# Substitutions in a nanobody against a DUF3047 protein

The target was a bacterial DUF3047 domain-containing protein, or possibly one domain of it.

Target sequence: MRAGLHRRQALAWLGLAATGVSPPAGAQADGQPPLLSTAPPGDTLPAGWTHQRLPKVERANRYDMVDDAGRRVLRVRSAASASSLVCRVDVDPARTPLLQWQWKVARALAGSDVRSKGGDDYAARLYVFFDLPLERLSFGDRVALQAARALSGADIPAAALCYVWGQAQPAGHTAWNPYTDRVRMVVVDSGDAQATTWRSHTRDLRRDWAEAFGGTAPRLGGFGIGADTDNTGDTAETWFGDLRLVAAP

The site lay mostly on β-strands, where polar groups and positively charged arginines mixed with hydrophobic side chains. The binder was a nanobody, which met this surface with its three variable loops, CDR1, CDR2 and CDR3.

Starting nanobody: QVQLVESGGGMVQPGGSLRLSCAASGFDIDIFFLSWVRRAPGKGPEWVSTIEPFFGDTSYADSVKGRFTISRDNAKNTLYLQMNSLKPEDTALYYCTASLEDYSDYSDDRYQYWGQGTQVTVSS

Predicted starting complex, target first:
Amino acid sequence: MRAGLHRRQALAWLGLAATGVSPPAGAQADGQPPLLSTAPPGDTLPAGWTHQRLPKVERANRYDMVDDAGRRVLRVRSAASASSLVCRVDVDPARTPLLQWQWKVARALAGSDVRSKGGDDYAARLYVFFDLPLERLSFGDRVALQAARALSGADIPAAALCYVWGQAQPAGHTAWNPYTDRVRMVVVDSGDAQATTWRSHTRDLRRDWAEAFGGTAPRLGGFGIGADTDNTGDTAETWFGDLRLVAAP
Amino acid sequence: QVQLVESGGGMVQPGGSLRLSCAASGFDIDIFFLSWVRRAPGKGPEWVSTIEPFFGDTSYADSVKGRFTISRDNAKNTLYLQMNSLKPEDTALYYCTASLEDYSDYSDDRYQYWGQGTQVTVSS
Repeated sequence: MRAGLHRRQALAWLGLAATGVSPPAGAQADGQPPLLSTAPPGDTLPAGWTHQRLPKVERANRYDMVDDAGRRVLRVRSAASASSLVCRVDVDPARTPLLQWQWKVARALAGSDVRSKGGDDYAARLYVFFDLPLERLSFGDRVALQAARALSGADIPAAALCYVWGQAQPAGHTAWNPYTDRVRMVVVDSGDAQATTWRSHTRDLRRDWAEAFGGTAPRLGGFGIGADTDNTGDTAETWFGDLRLVAAP
Repeated sequence: QVQLVESGGGMVQPGGSLRLSCAASGFDIDIFFLSWVRRAPGKGPEWVSTIEPFFGDTSYADSVKGRFTISRDNAKNTLYLQMNSLKPEDTALYYCTASLEDYSDYSDDRYQYWGQGTQVTVSS
């Protein structure tokens, strides 16, 4: 068994899973991700969101819709598991650069560390997938991306931001994912001090793109939400409110 | 351009009440963390209260908890602070602020947009 080979391959697989979804009909005519909050309580997933398993991860999270203090929200339960709910959008971030969302965690994960592969687990995380045109990639990166797409059979995004609820690093810390320089990790909440309460975040996707990748942010291709506990073997209980894209003031 | 204009300050006796208003223009207020920050004579800024975007969850400094209520009316694009059971220690210039990031519990000048302030004076 070649255990070392999986470390390099894991970078293309973390949080970047095959959606197979071409721009959906009604790819949100108002330029918004589909609402979570319109789904009835229970195990039926919200329209426009697909449960996506991660390559080489044996156990998937459980997702259900619940009421929390009069709000219909998505609950994620993770137990030595990882997966995402994903949606597709096709949005120009110059029009609506601000991503707003709310999340809550029961606790942070003690082993969570954006700097290490073994700590690449999060109580909550939100991927923003960009449709980076191939001509903005180096030749080598373009070939690698096209090979990964062919092998997975999926439209893997060329670049992503990942907002996390971490532990080892404070809010405000950024780093490349330990598996890939195609995913920029951004710690927006950290530790237990704010656990059990709803946290509201606003991120300027144009600014966060430029700080990570440089240049003009490409069109948004989708979002992925979830929790990760498969590396540490921990458990998480996490809640997500709706995602919104908003014009800058 | 983002503009914030406070009103509703004045003189009041201890135990009295005031309602401050902050009219916003140039943006929809429900995308911001909206805060009240006050400056007492000879003191630096003190965070008072915040209302969060969309969900509208509220938070308060310990010194005002139970006496002050922050609220907003998105249709009027206006933030409010209802101040009850006022004390002489509440005497200050009260500022409306807006920020895209959460600066609750920070007593400094990091807030993104500021009004000009409205004076509240609590004295016998």

Residues are numbered sequentially along each chain, not by an antibody scheme. At the start, CDR1 touched target Gln100, Val246 and Pro249; CDR2 covered a patch including Arg71, Trp198, Ser200 and Arg244; and CDR3 reached Leu98, Arg199 and Thr202.

Every binding outcome, like every structure, came from prediction rather than measurement. Each design was built from and compared with the template, the best sequence up to that point.

## Glutamate 52 to aspartate

This CDR2 substitution greatly reduced predicted binding. Glu52 had rested against target Ser200 and hydrogen-bonded to it, whereas the new design could not be placed reliably on the target. Aspartate kept the charge but was one carbon shorter, so reach may have mattered here.

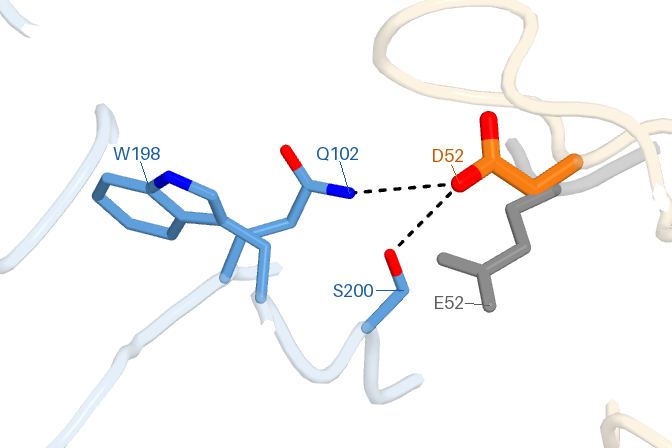
Glutamate 52 to aspartate, with the old side chain in gray, the new one in orange and target Gln102, Trp198 and Ser200 in blue. In every panel, a dashed line is a polar contact in that particular model; a bond that most other predictions lack is treated as absent in the text.

## Glutamate 52 to asparagine

With asparagine at the same position, the design underperformed badly in silico. No dependable binding mode emerged, leaving the fate of the contact with target Ser200 unknown. Neither shorter side chain, charged or neutral, stood in for glutamate in the starting sequence.

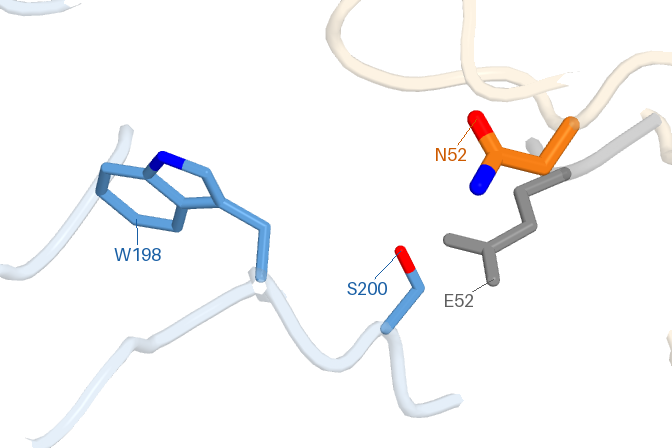
Glutamate 52 to asparagine beside target Trp198 and Ser200.

## Isoleucine 31 to leucine, phenylalanine 32 to methionine, phenylalanine 55 to glutamine and leucine 100 to histidine

Together, these substitutions sharply reduced predicted binding. The original residues had supplied hydrophobic packing from all three loops: Ile31 against target Val246, Phe32 against Pro249, Phe55 against Arg71, Gln102 and Trp198, and Leu100 against Leu98 and Thr202. Disturbing so much of it was a plausible cause, but the model was too uncertain to show this.

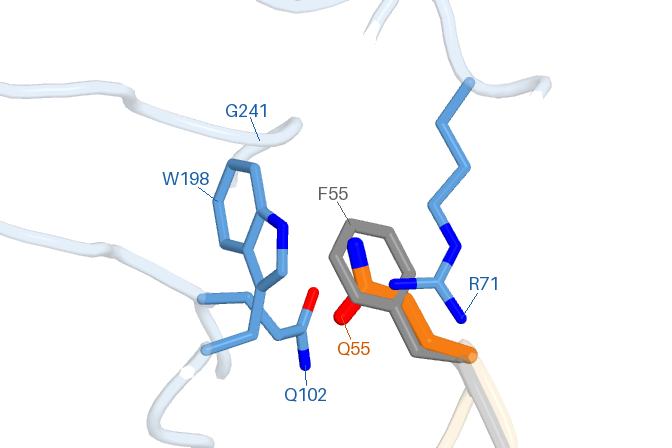
Phenylalanine 55 to glutamine, laid onto the template's pose, with target Arg71, Gln102, Trp198 and Gly241.

## Aspartate 30 to serine

Serine at this CDR1 position left predicted binding much reduced, with no reliable placement of the nanobody. Asp30 had made no persistent contact with the target, so the contacts did not explain the loss.

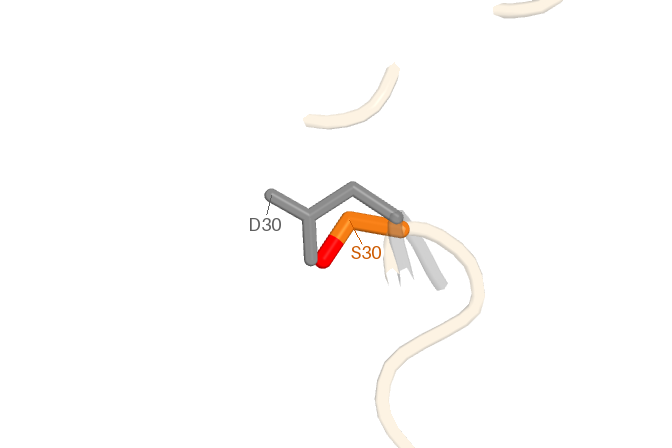
Aspartate 30 to serine, with no target residue near enough to draw.

## Phenylalanine 33 to glutamine

The design with glutamine in CDR1 outperformed the template in silico and replaced it. Phe33 had leaned on target Ser200, while Gln33 had no regular partner.

Elsewhere, binder Asp102 gained a hydrogen bond to target His201, and binder Val2 met Pro249. Against that, binder Ile31 and Phe32 lost packing, Glu52 lost its hydrogen bond, and Glu101 approached the like charge of target Asp204. Removing the ring may have let the loops settle differently, though these mixed changes offered no clear explanation.

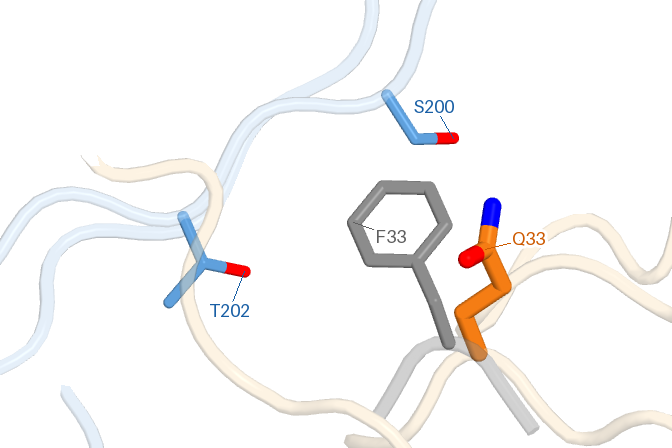
Phenylalanine 33 to glutamine near target Ser200 and Thr202.

## Glutamate 52 to asparagine, alongside Gln33

On the new template, asparagine again reduced predicted binding by a wide margin. Both side chains only grazed target Ser200. The losses appeared in CDR3, where the Leu100 backbone gave up its hydrogen bond to target Thr202 and Glu101 its salt bridge with target Arg207, suggesting an indirect effect.

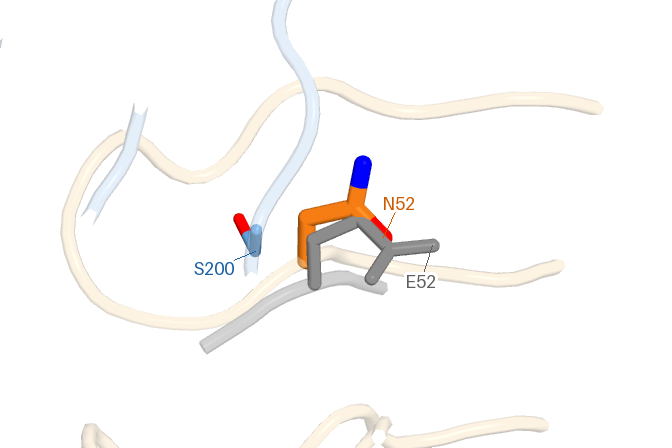
Glutamate 52 to asparagine next to target Ser200.

## Isoleucine 31 to tyrosine, phenylalanine 55 to tyrosine, aspartate 102 to serine and tyrosine 113 to phenylalanine

This combination underperformed in silico and bound in a different modelled pose. Tyr31 spread over target Gln100, Trp101 and Gln102, and Phe113 covered Ala248 and Pro249. However, Tyr55 kept only target Trp198 among that position's former partners, and Ser102 lost the hydrogen bonds that aspartate had made to target His201 and Thr202. The added packing apparently did not make up for those losses.

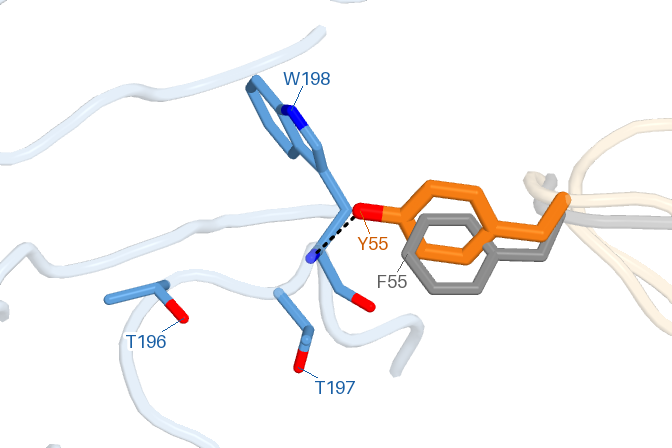
Phenylalanine 55 to tyrosine, with the old binder laid onto the new pose, near target Thr196, Thr197 and Trp198.

## Phenylalanine 55 to tryptophan

Tryptophan at this CDR2 position improved predicted binding and joined Gln33 in the template. Like phenylalanine, it lay against target Arg71, Gln102 and Trp198, and it also reached Val73 and Gly241, although a backbone hydrogen bond to Arg71 disappeared. The broader indole ring probably filled this patch more fully, since arginine, glutamine and tryptophan all offer flat groups for packing. In CDR3, Tyr106 gained a hydrogen bond to target Arg203.

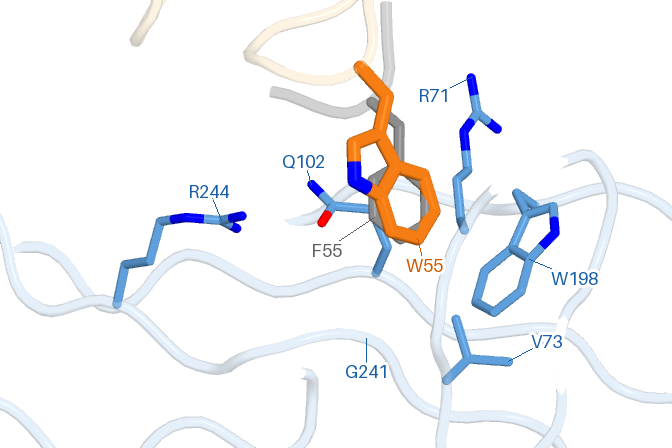
Phenylalanine 55 to tryptophan among target Arg71, Val73, Gln102, Trp198 and Gly241.

## Isoleucine 31 to tyrosine, proline 53 to histidine, tryptophan 55 to phenylalanine and aspartate 102 to leucine

Predicted binding was severely reduced by this set, and no trustworthy complex emerged. The substitutions shrank the ring at position 55, enlarged residues that had touched target Val246 and Ser200, and removed the carboxylate linking binder Asp102 to target His201 and Arg203. Any of these could have contributed.

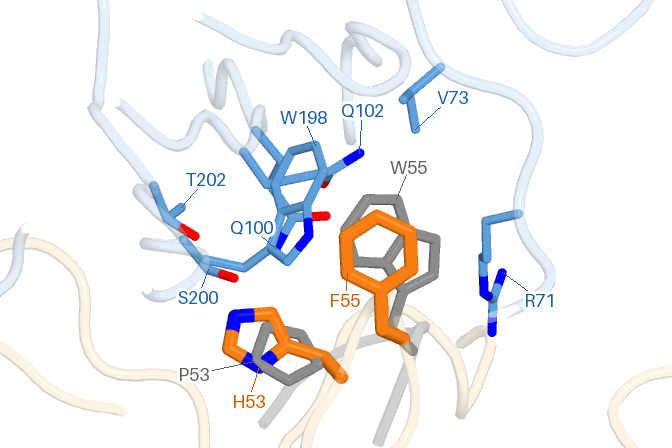
Tryptophan 55 to phenylalanine and proline 53 to histidine, with target residues including Arg71, Gln100, Trp198 and Ser200.

## Glutamate 101 to aspartate, aspartate 102 to asparagine, aspartate 105 to asparagine and tyrosine 106 to valine

These CDR3 substitutions reduced predicted binding. Asp102 and Asp105 had both formed salt bridges with target Arg203; the neutral asparagines instead hydrogen-bonded to the target backbone at Ser200 and Ala171. Asp101 merely brushed target Thr202, and Val106 kept none of tyrosine's contacts with target Arg203, Asp204, Arg207 and Asp208. The pattern suggested that this region favored acidic groups and long polar side chains, though no substitution was isolated.

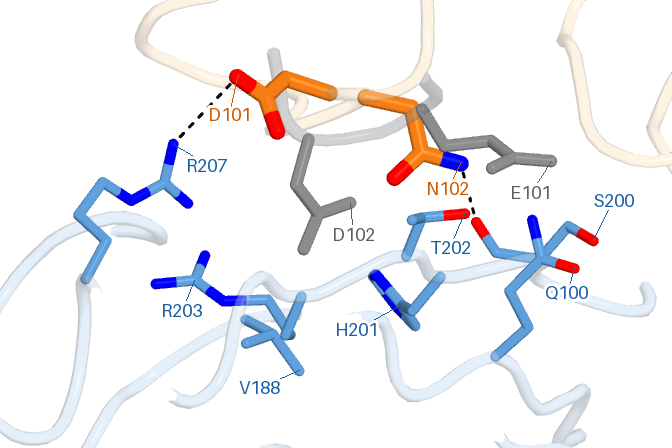
Aspartate 102 to asparagine and glutamate 101 to aspartate along target Ser200, His201, Thr202 and Arg203.

## Isoleucine 31 to leucine, phenylalanine 54 to tyrosine, leucine 100 to glutamate and glutamate 101 to tyrosine

In silico, this design heavily underperformed the template, and its position on the target was unresolved. Binder Leu100 had nestled against target Leu98 and Thr202, where burying a charge could be costly. Yet the other substitutions altered residues touching target Val246, Arg244 and Ser200, so the cause remained open.

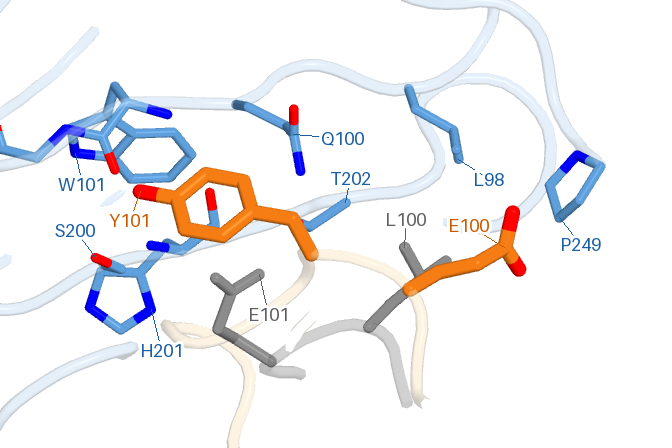
Glutamate 101 to tyrosine and leucine 100 to glutamate, laid onto the template's pose, near target Leu98, Ser200, His201 and Thr202.

## Proline 53 to aspartate

Aspartate at this CDR2 position greatly reduced predicted binding. Proline had simply sat against target Ser200, whereas Asp53 hydrogen-bonded to target Gln100, Ser200 and Thr202, and binder Asp30 gained a salt bridge with Arg244. These gains did not account for the result. Possibly the loop needed proline's rigidity, or the new bonds failed to repay the cost of stripping water from a carboxylate.

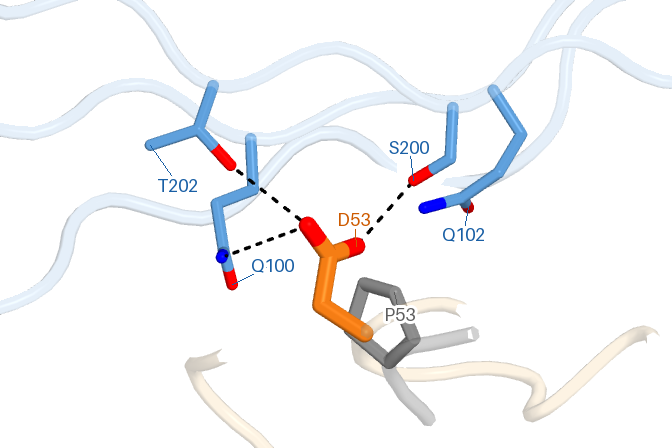
Proline 53 to aspartate facing target Gln100, Gln102, Ser200 and Thr202.

## Glutamine 33 to lysine, glutamate 52 to asparagine, phenylalanine 54 to glutamate and arginine 110 to lysine

Predicted binding was improved, and all four substitutions entered the template. Where Phe54 had only pressed against target Gln100 and Arg244, Glu54 formed a salt bridge with Arg244. Lys33 hydrogen-bonded to the backbone of target Ser200, and Asn52 made closer contact with that serine. Lys110 came near the like charge of target Arg206.

The pose shifted, and binder Glu101 engaged target His201 and Arg203, while Asp102 left His201 and Trp55 left Val73. Asn52, twice damaging alone, was accommodated here, perhaps because Glu54 restored a negative charge to CDR2. No single substitution could be credited.

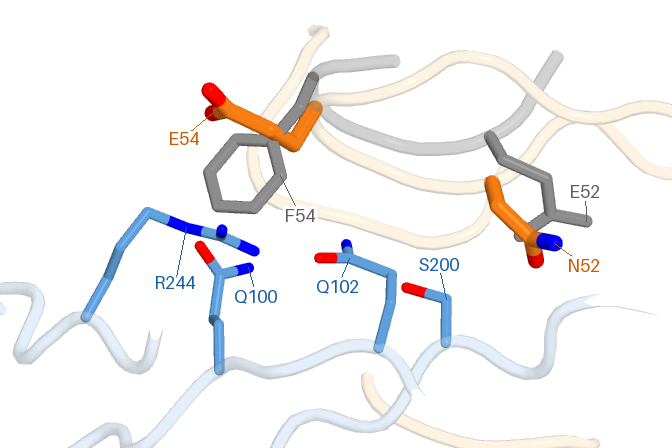
Phenylalanine 54 to glutamate and glutamate 52 to asparagine, with target Gln100, Gln102, Ser200 and Arg244.

## Phenylalanine 32 to leucine

With leucine here in CDR1, the design underperformed in silico. Phe32 had lain against target Pro249, which the smaller leucine scarcely reached. Hydrogen bonds from binder Lys33 and Glu101 also vanished. Aromatic rings pair well with proline, and this pair may have steadied the wider interface.

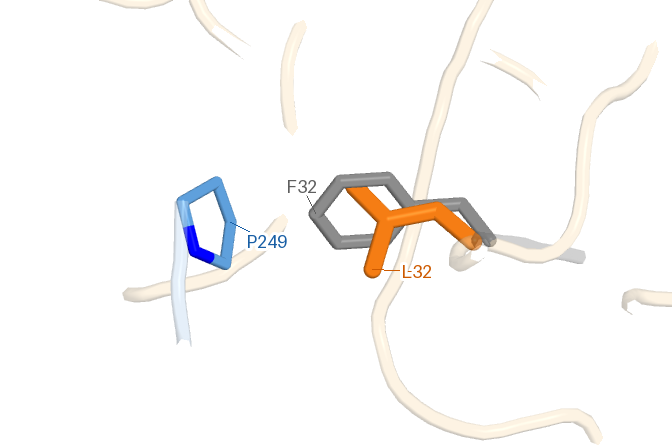
Phenylalanine 32 to leucine beside target Pro249.

## Glutamate 101 to tyrosine

This CDR3 substitution reduced predicted binding. Glu101 had hydrogen-bonded to target His201 and formed a salt bridge with Arg203, while Tyr101 found no lasting contact. A bulky neutral ring seemed a poor replacement for a carboxylate beside that arginine.

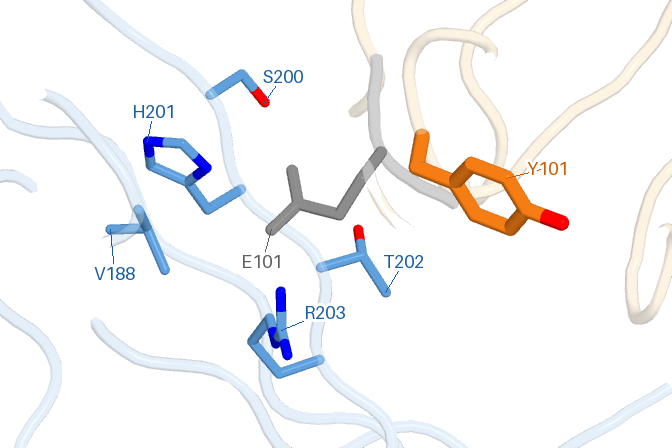
Glutamate 101 to tyrosine near target Val188, His201 and Arg203.

## What the predictions favored

The best design combined phenylalanine 33 to lysine, glutamate 52 to asparagine, phenylalanine 54 to glutamate, phenylalanine 55 to tryptophan and arginine 110 to lysine. It far outperformed the starting nanobody in silico, with a moderately confident predicted interface.

Final nanobody: QVQLVESGGGMVQPGGSLRLSCAASGFDIDIFKLSWVRRAPGKGPEWVSTINPEWGDTSYADSVKGRFTISRDNAKNTLYLQMNSLKPEDTALYYCTASLEDYSDYSDDKYQYWGQGTQVTVSS

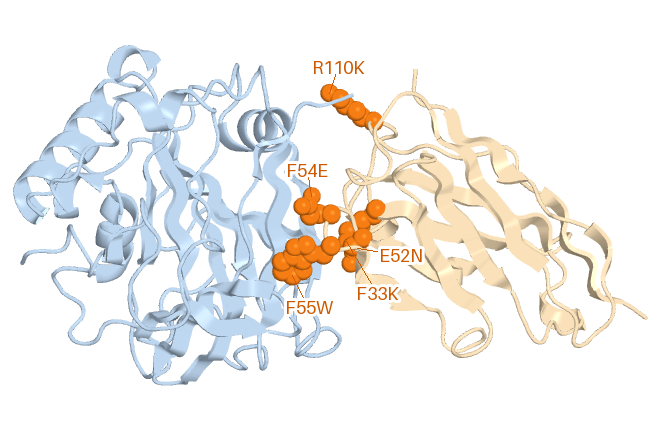
The final complex, with the target in pale blue, the binder in pale orange and side chains that differ from the start as orange spheres.

The predictions favored a large aromatic at binder position 55, against target Arg71, Gln102 and Trp198, another aromatic at 32, against Pro249, and proline at 53, near Ser200. Single substitutions supported each choice. Binder Leu100 remained against target Leu98 and Thr202, but was only varied in combinations.

Around this packing, acidic binder residues met target arginines: Glu54 with Arg244, Asp57 with Arg71, Glu101 with Arg203, Asp102 with Arg199 and Asp108 with Arg207. Of these pairs, only that of Glu101 was tested alone. Binder Lys33 and Asn52 shared target Ser200 and were favored as part of a set with Glu54 and Lys110.

The predictions argued against shortening Glu52 on its own, putting serine at 30 or aspartate at 53, shrinking the aromatic anchors, and neutralizing the CDR3 acids that faced the target.